Designing a nanobody against Protein yippee-like

The starting design was a single-domain antibody (VHH) that lay across strands and neighbouring loops of its target, the metazoan Protein yippee-like, using all three CDR loops and part of its framework.

Starting design: QVQLQESGGGLVQAGGSLRLSCVASGRNISDLLSVWFRQAPGKERKFVAAIGGDLAVYAESVKGRFTISRDNAKNTVHLQMNSLKPEDTAVYYCHSRKRGEKPKYWGKGTQVTVSS

Target: MVRISKPKTFQAYLDDCHRRYSCAHCRAHLANHDDLISKSFQGSQGRAYLFNSVVNVGCGPAEERVLLTGLHAVADIHCNCKTTLGWKYEQAFESSQKYKEGKYIIELNHMIKDNGWD

Co-folded model of the target and the binder:
């Protein structure tokens, strides 16, 4: 039986991650810096980072939205603590934007860096 | 309940213009995301233009030639198509939906044929 990873204490951990991003509200681990693709994204309330993968998030239903770069189908993502974080790109309707599919944005206002601050 | 009727298609020579209309009933279009798609024979439906709030966006293949707009007084979404090319030949569909809702309504489509 193959299962998705389950949290040890109700959340997934990035135990091998040297530099990580965590939820600003509840400190749940969200993303490994190594999965950061771009710092040049925009969320609904400010700048956002694009990540290849994230943990401890739930997705809402996908819906079409008009974004500055075109029409996309996106699903809002939220932390386990229910803080809205950003969205997952489900579909891009322009070929130049398809690199975003399957990727996540998290707004800077919703995350903190809680590791190697050197 | 939103119902949609497209109109304005037809036969036009390359370089010409057409103005498509999508008339909604049942709801004010000012609150809706409105999208035009097109489908050429034997091909999948492709995005053309969308308008939501104050933002309009376009497929790369139509930027600079097509303009989407809303006329809230007439509850109508328009697609102004200039500098038409044979590659623009397709059935054009509109749909409109409120944010957070799945689309429930499509128009029947309007045929645009651009001859060379």
């Amino acid at each position: 039986m193959v299962r998705i990873s389950k949290p040890k204490t109700f959340q997934a951990y990035l135990d091998d991650c040297h530099r990580r991003y965590s939820c600003a509200h509840c400190r749940a681990h969200l993303a490994n810096h190594d999965d950061l693709i771009s710092k040049s994204f925009q969320g609904s309330q400010g700048r956002a980072y694009l990540f290849n993968s994230v943990v401890n998030v739930g997705c809402g239903p996908a819906e079409e939205r008009v974004l500055l770069t075109g029409l996309h189908a996106v699903a809002d993502i939220h932390c386990n603590c229910k803080t809205t974080l950003g969205w997952k790109y489900e579909q891009a309707f322009e070929s130049s934007q398809k690199y975003k599919e399957g990727k996540y944005i998290i707004e800077l206002n919703h995350m903190i860096k809680d590791n190697g601050w050197d | 309940q939103v119902q949609l009727q497209e109109s304005g298609g037809g036969l036009v020579q390359a370089g010409g213009s057409l103005r498509l209309s999508c008339v909604a009933s049942g709801r004010n279009i000012s609150d809706l995301l409105s999208v035009w798609f097109r489908q050429a024979p034997g091909k999948e439906r492709k995005f053309v233009a969308a308008i939501g709030g104050d933002l309009a966006v376009y497929a790369e293949s139509v930027k600079g030639r097509f303009t989407i707009s809303r006329d809230n007084a007439k509850n109508t979404v328009h697609l102004q198509m200039n500098s038409l090319k044979p590659e623009d030949t397709a059935v054009y569909y509109c749909h409109s939906r409120k944010r957070g809702e799945k689309p429930k309504y499509w128009g029947k489509g309007t045929q645009v044929t651009v001859s060379s």

Numbering is sequential along each chain and follows no antibody scheme. The binder's Leu55 and Val57, in CDR2, covered target Val66, Leu67, Leu68 and Gly70, while its Val35, Phe37 and Phe47 met target Leu71 and Phe93. Binder Leu33, His95 and Arg97 gathered around target Glu64, and the backbones of binder Gly100 and Glu60 hydrogen-bonded to target Glu63 and Glu94, respectively.

All structures were computed, and each change in binding reflects a prediction model's assessment of the interface, not a measurement. Each candidate was compared with its parent, the best design up to that point.

1. With alanine 50 to tyrosine and valine 57 to phenylalanine, the predicted binding outlook was strongly negative. Ala50 had only grazed target Val66 and Leu71, and Val57 had rested on target Val66 and Gly70. The candidate could not be placed reliably on the target, perhaps because two aromatic rings needed more room than this surface offered.

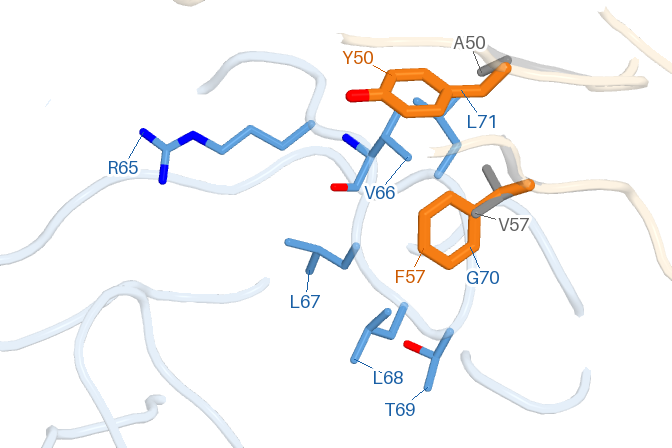
Alanine 50 to tyrosine and valine 57 to phenylalanine are overlaid on the parent's pose, with old side chains gray, new ones orange and target Arg65 to Leu71 blue. Here and below, any dashes link polar atoms that lie close in one sampled model; the text follows the consensus of the predictions, so the two can differ.

2. Predicted binding with leucine 55 to isoleucine and valine 57 to tyrosine worsened sharply. The original pair had covered the hydrophobic stretch around target Val66, and no dependable pose emerged for their replacements. Either the shifted branch of isoleucine or the bulk of tyrosine could have spoiled the fit.

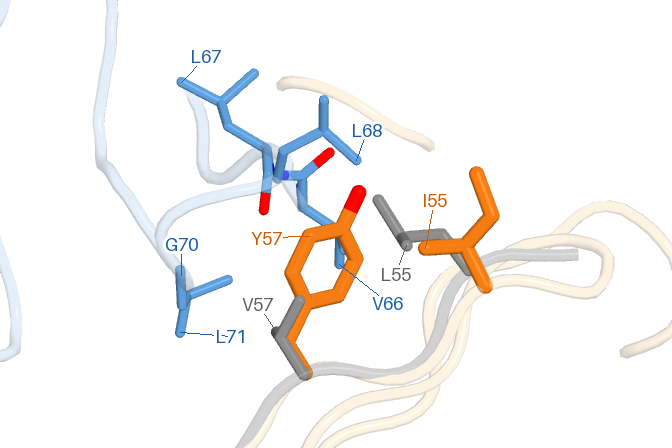
Leucine 55 to isoleucine and valine 57 to tyrosine are overlaid on the parent's pose beside target Val66, Leu67, Leu68 and Gly70.

3. Under leucine 33 to tyrosine and alanine 59 to proline, computed affinity fell steeply. Leu33 had leaned on target Glu64, whereas Ala59 had scarcely reached target Glu94. The new complex was too uncertain to interpret, though a larger ring and a constrained backbone were both plausible causes.

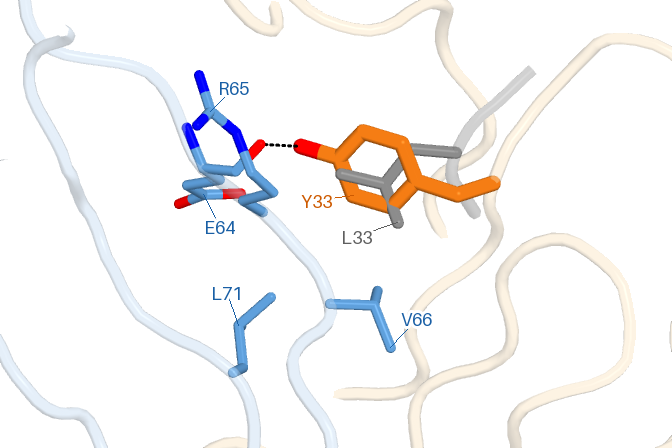
Leucine 33 to tyrosine is shown with target Glu64, Arg65, Val66 and Leu71.

4. For valine 35 to isoleucine and glycine 52 to arginine, the predicted outlook was neutral, and the parent stayed. Ile35 kept the contact with target Leu71 and also reached Glu64, but Arg52 found no lasting partner. Binder Leu55 lost target Leu67, and binder His95 lost its hydrogen bond to target Glu64, possibly cancelling the added packing.

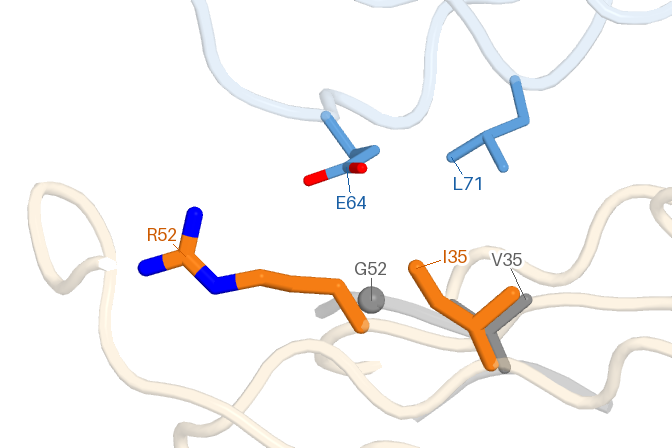
Valine 35 to isoleucine and glycine 52 to arginine are shown with target Glu64 and Leu71.

5. Modelled binding with leucine 55 to asparagine and glycine 100 to leucine worsened greatly. Leu55 had covered target Val66, Leu67 and Leu68, and the Gly100 backbone had bonded to target Glu63. No trustworthy pose remained. A polar amide probably suited the hydrophobic patch poorly, although the CDR3 mutation may also have mattered.

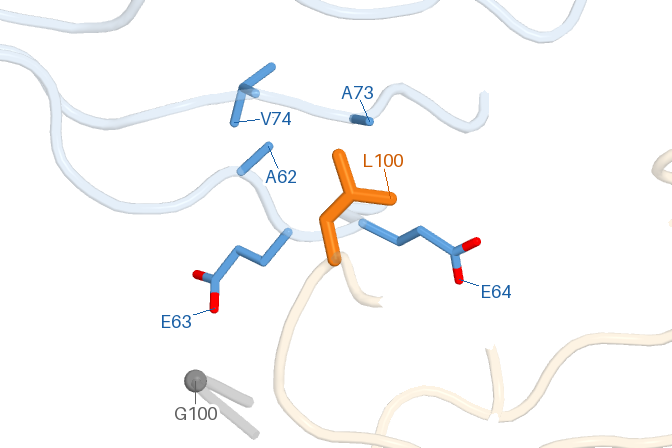
Glycine 100 to leucine is overlaid on the parent's pose near target Ala62, Glu63 and Glu64.

6. Under glycine 52 to glutamate and arginine 97 to lysine, predicted affinity went up. Gly52 had hardly touched target Val66, but Glu52 packed against it and hydrogen-bonded to its backbone. Lys97 traded arginine's salt bridge, hydrogen bond and packing at target Glu64 for a salt bridge with Glu63. A carboxylate suits an exposed backbone amide, and lysine an acidic neighbour, so either could have helped. Both were carried forward.

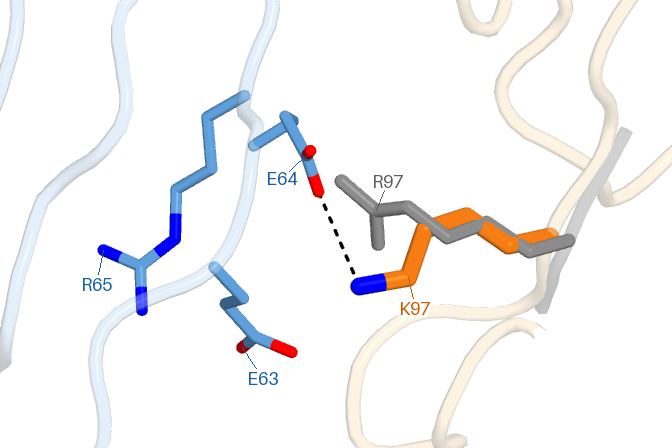
Arginine 97 to lysine is shown with target Glu63, Glu64 and Arg65.

7. With asparagine 28 to proline and isoleucine 29 to valine, the computed binding outlook was positive. Neither CDR1 position held a steady target contact before or after, but binder Leu33 gained packing on target Arg65, and binder His95 on target Glu64. The effect was presumably indirect, perhaps through the shape of the loop. This candidate became the parent.

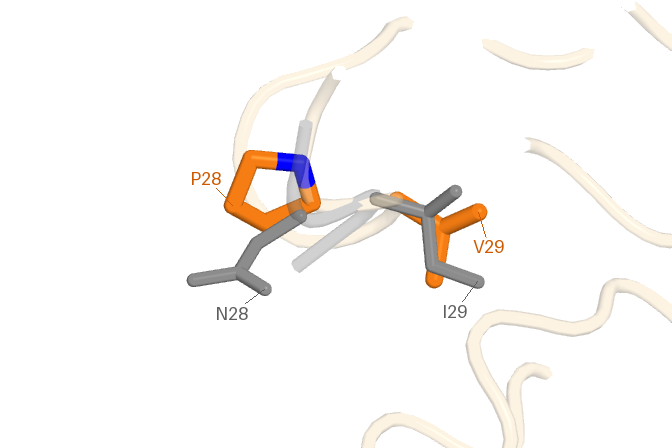
Asparagine 28 to proline and isoleucine 29 to valine are shown, with no target residue near enough to draw.

8. Predicted binding with serine 34 to methionine and glycine 100 to arginine improved. Position 34, in CDR1, still had no stable target contact, and Arg100 kept glycine's backbone hydrogen bond to target Glu63. Binder Leu33 even lost packing on target Arg65 and Val66, so the contacts did not explain the gain. Both mutations joined the parent.

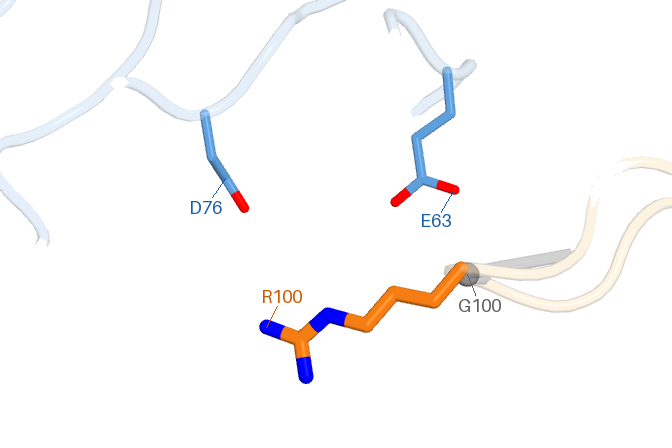
Glycine 100 to arginine is shown with target Glu63 and Asp76.

9. Under leucine 55 to methionine and arginine 100 to valine, expected affinity dropped sharply. Met55 kept target Val66 and Leu68 but lost Leu67. Binder Val100 and Lys98 formed backbone-to-backbone hydrogen bonds with target Ala62 and Glu64, while binder Lys97 lost its salt bridge to target Glu63. The new backbone pairing apparently did not repay the losses.

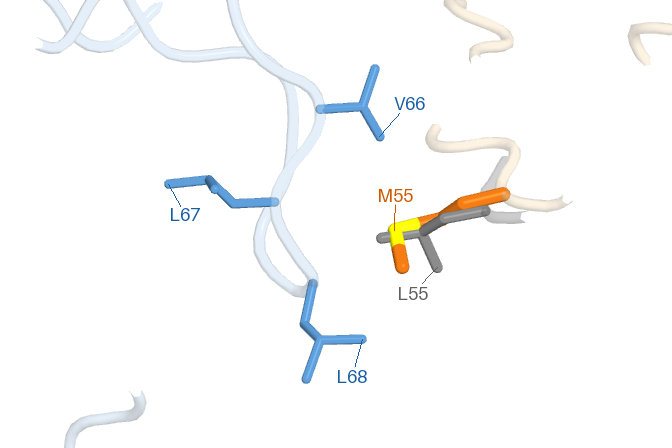
Leucine 55 to methionine is shown with target Val66, Leu67 and Leu68.

10. For arginine 99 to tyrosine and arginine 100 to asparagine, the predicted outlook was strongly negative. Arg99 had formed a salt bridge with target Glu63 and lain against target Arg65 despite their like charges. Tyr99 only brushed them, while Asn100 preserved the backbone bond to Glu63. Removing two positive charges beside an acidic patch was a likely cost.

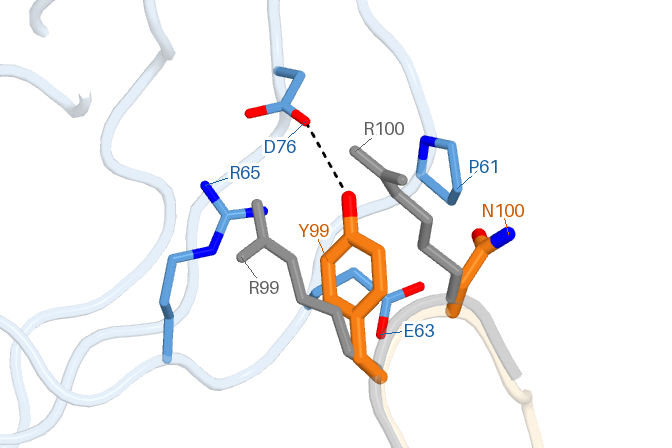
Arginine 99 to tyrosine and arginine 100 to asparagine are shown with target Pro61, Glu63, Arg65 and Asp76.

11. Computed binding with valine 57 to glutamine and histidine 95 to aspartate worsened greatly. Val57 had sat on target Val66 and Gly70, and His95 had hydrogen-bonded to target Glu64. The candidate had no convincing pose. Aspartate may have repelled Glu64, and glutamine may have been too long and polar for its site.

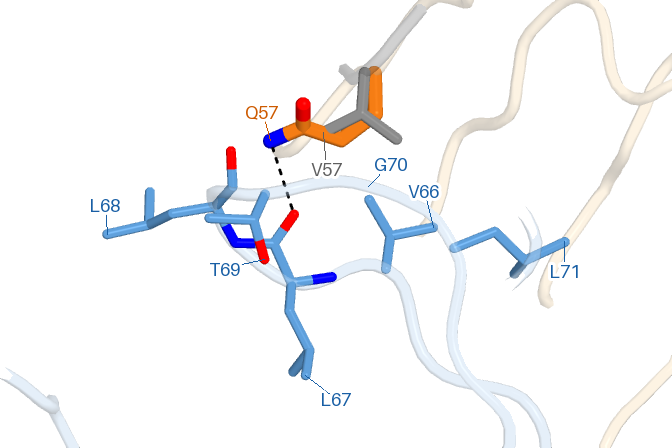
Valine 57 to glutamine is shown with target Val66 to Leu71.

12. Under valine 57 to threonine and glutamate 101 to asparagine, modelled affinity went far down. Thr57 retained valine's contacts, and Asn101 lost only a marginal touch on target Glu63. Elsewhere, binder Leu55 lost target Leu67, and binder Arg99 its salt bridge to target Glu63. Threonine resembles valine in shape, but its hydroxyl may have been unwelcome among hydrophobic neighbours.

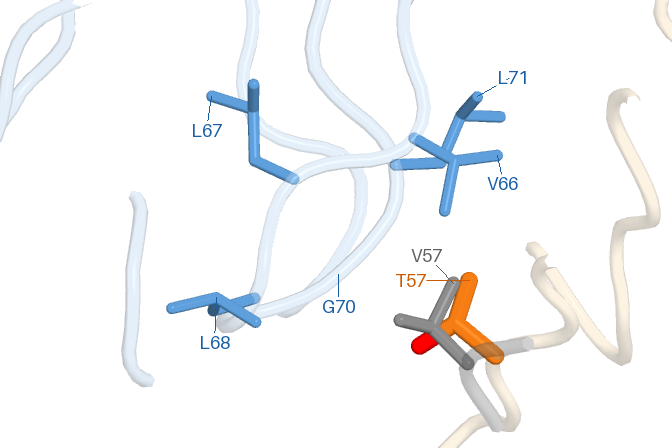
Valine 57 to threonine is shown with target Val66, Leu67, Leu68, Gly70 and Leu71.

13. With leucine 33 to proline and leucine 55 to methionine, the predicted outlook was much poorer. Pro33 gave up leucine's packing on target Glu64 and Leu71, whereas Met55 kept the parent's contacts. Binder Lys97 and Arg100 also lost their bonds to target Glu63. The contacts pointed toward proline, although the two mutations were not separated.

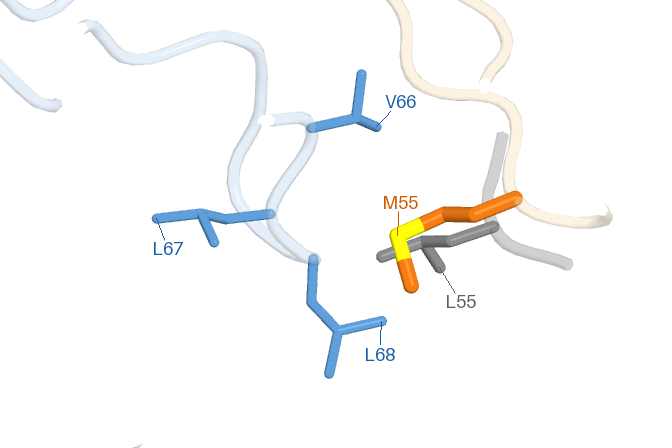
Leucine 55 to methionine appears beside target Val66, Leu67 and Leu68.

14. Expected binding with valine 57 to threonine and arginine 99 to lysine worsened sharply. Thr57 again stayed on target Val66 and Gly70, while its neighbour Leu55 this time lost target Leu68. Lys99 kept the positive charge but not the salt bridge to target Glu63, suggesting that arginine's reach or geometry mattered.

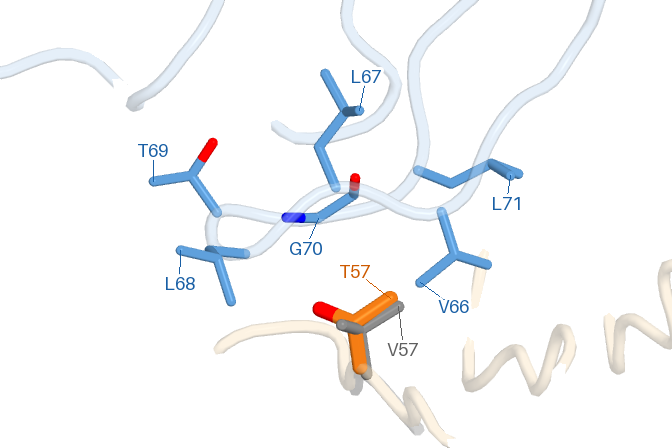
Valine 57 to threonine appears beside target Val66 to Leu71.

15. Under valine 57 to glutamate and alanine 59 to asparagine, predicted affinity fell steeply. Asn59 turned a faint contact with target Glu94 into packing and a hydrogen bond, and Glu57 still lay on target Val66 and Gly70. The cost of holding a charge against that nonpolar surface probably outweighed the new bond.

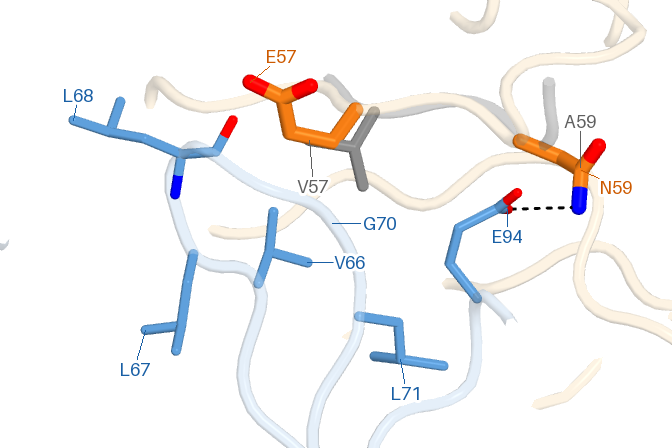
Valine 57 to glutamate and alanine 59 to asparagine are shown with target Val66, Gly70, Leu71 and Glu94.

16. For leucine 33 to arginine and arginine 100 to histidine, the modelled outlook was strongly negative. Arg33 bonded to the backbone of target Glu64 and exchanged Leu71 for Val66, while His100 added a hydrogen bond to target Glu63. However, binder Glu52 lost its bond to target Val66, and binder Arg99 and Lys104 lost their salt bridges to target Glu63 and Glu64. The new bonds seemed to displace more useful ones.

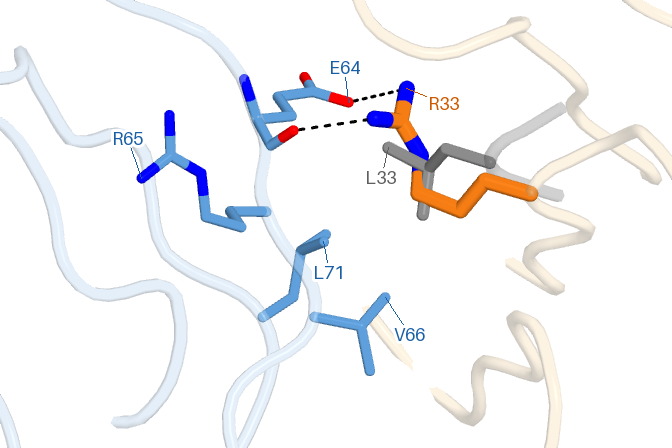
Leucine 33 to arginine is shown with target Glu64, Arg65, Val66 and Leu71.

17. Predicted binding with leucine 33 to valine and leucine 55 to lysine worsened greatly. The shorter Val33 hardly reached target Glu64 and Leu71, and the charged Lys55 kept only Val66 of the target's hydrophobic patch. The salt bridges from binder Arg99 and Lys104 also disappeared, so both packing and charge pairing probably suffered.

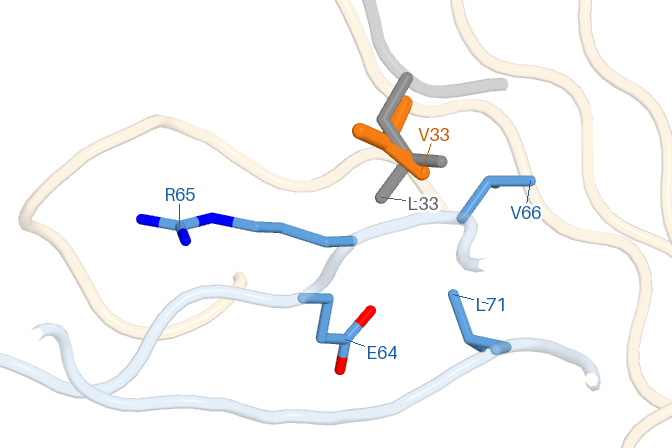
Leucine 33 to valine is shown with target Glu64, Arg65, Val66 and Leu71.

18. Under leucine 33 to histidine and arginine 99 to tyrosine, computed affinity dropped sharply. His33 hydrogen-bonded to target Glu64 but left Leu71, and Tyr99 kept none of arginine's contacts. Binder Glu52, Arg100 and Lys104 each lost a polar link to the target. Extra packing by binder Phe37, Ala50 and Val57 apparently could not compensate.

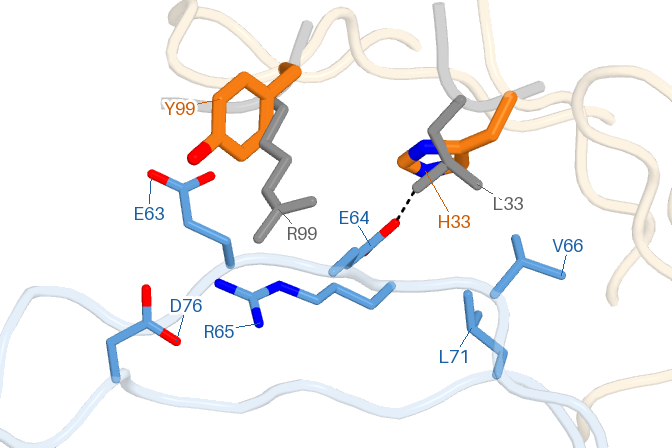
Leucine 33 to histidine and arginine 99 to tyrosine are shown with target Glu63 to Val66, Leu71 and Asp76.

19. With leucine 33 to phenylalanine and leucine 55 to aspartate, the predicted outlook was strongly negative. The leucines had touched target Glu64, Leu71 and Val66 to Leu68, and without them no reliable pose was found. Crowding at position 33 and a charge facing hydrophobic residues at 55 were both reasonable explanations.

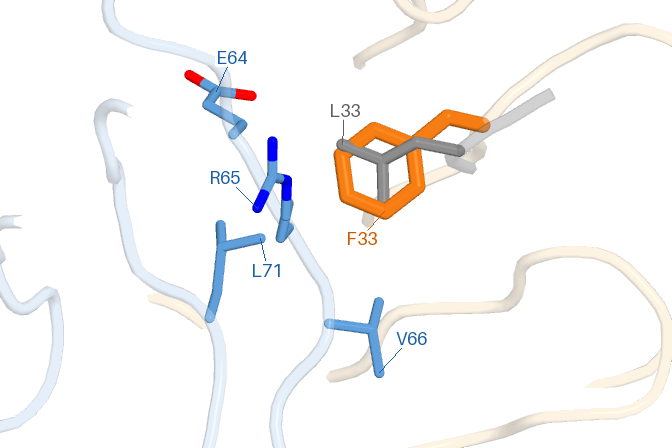
Leucine 33 to phenylalanine is shown with target Glu64, Arg65, Val66 and Leu71.

The best design was candidate 8, which had a confidently modelled interface and was predicted to bind far better than the start. Its accumulated mutations gave it Pro28, Val29, Met34, Glu52, Lys97 and Arg100.

Final design: QVQLQESGGGLVQAGGSLRLSCVASGRPVSDLLMVWFRQAPGKERKFVAAIEGDLAVYAESVKGRFTISRDNAKNTVHLQMNSLKPEDTAVYYCHSKKRREKPKYWGKGTQVTVSS

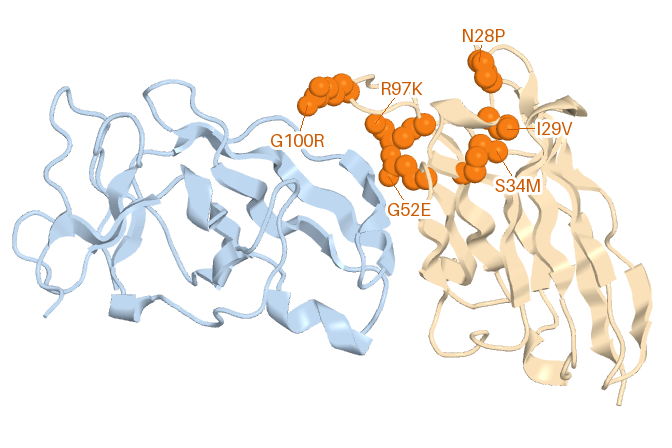
The final complex is shown with the target pale blue, the binder pale orange and the side chains that differ from the start as orange spheres.

For this target, the predictions favored closely fitted aliphatic side chains at the centre of the interface: binder Leu55 and Val57 over the target stretch from Val66 to Gly70, and binder Leu33 against target Glu64 and Leu71. Binder Val35, Phe37 and Phe47 extended the hydrophobic cover over target Leu71 and Phe93.

Around that centre, they favored glutamate at binder position 52 for the backbone of target Val66, and positive or hydrogen-bonding groups in CDR3 for the target's acidic pair. Binder Lys97, Arg99 and the Arg100 backbone served target Glu63, while binder His95 and Lys104 served target Glu64. The CDR1 mutations at 28, 29 and 34 accompanied gains without steady contacts of their own.

The predictions argued against replacing binder Leu33, Leu55 or Val57, whether with aromatic, polar, charged or even similar residues, and against giving up Arg99 or Arg100. Because mutations always came in pairs, these preferences rest on recurring patterns. Extra hydrogen bonds were not favored when existing packing or CDR3 salt bridges were lost without replacement.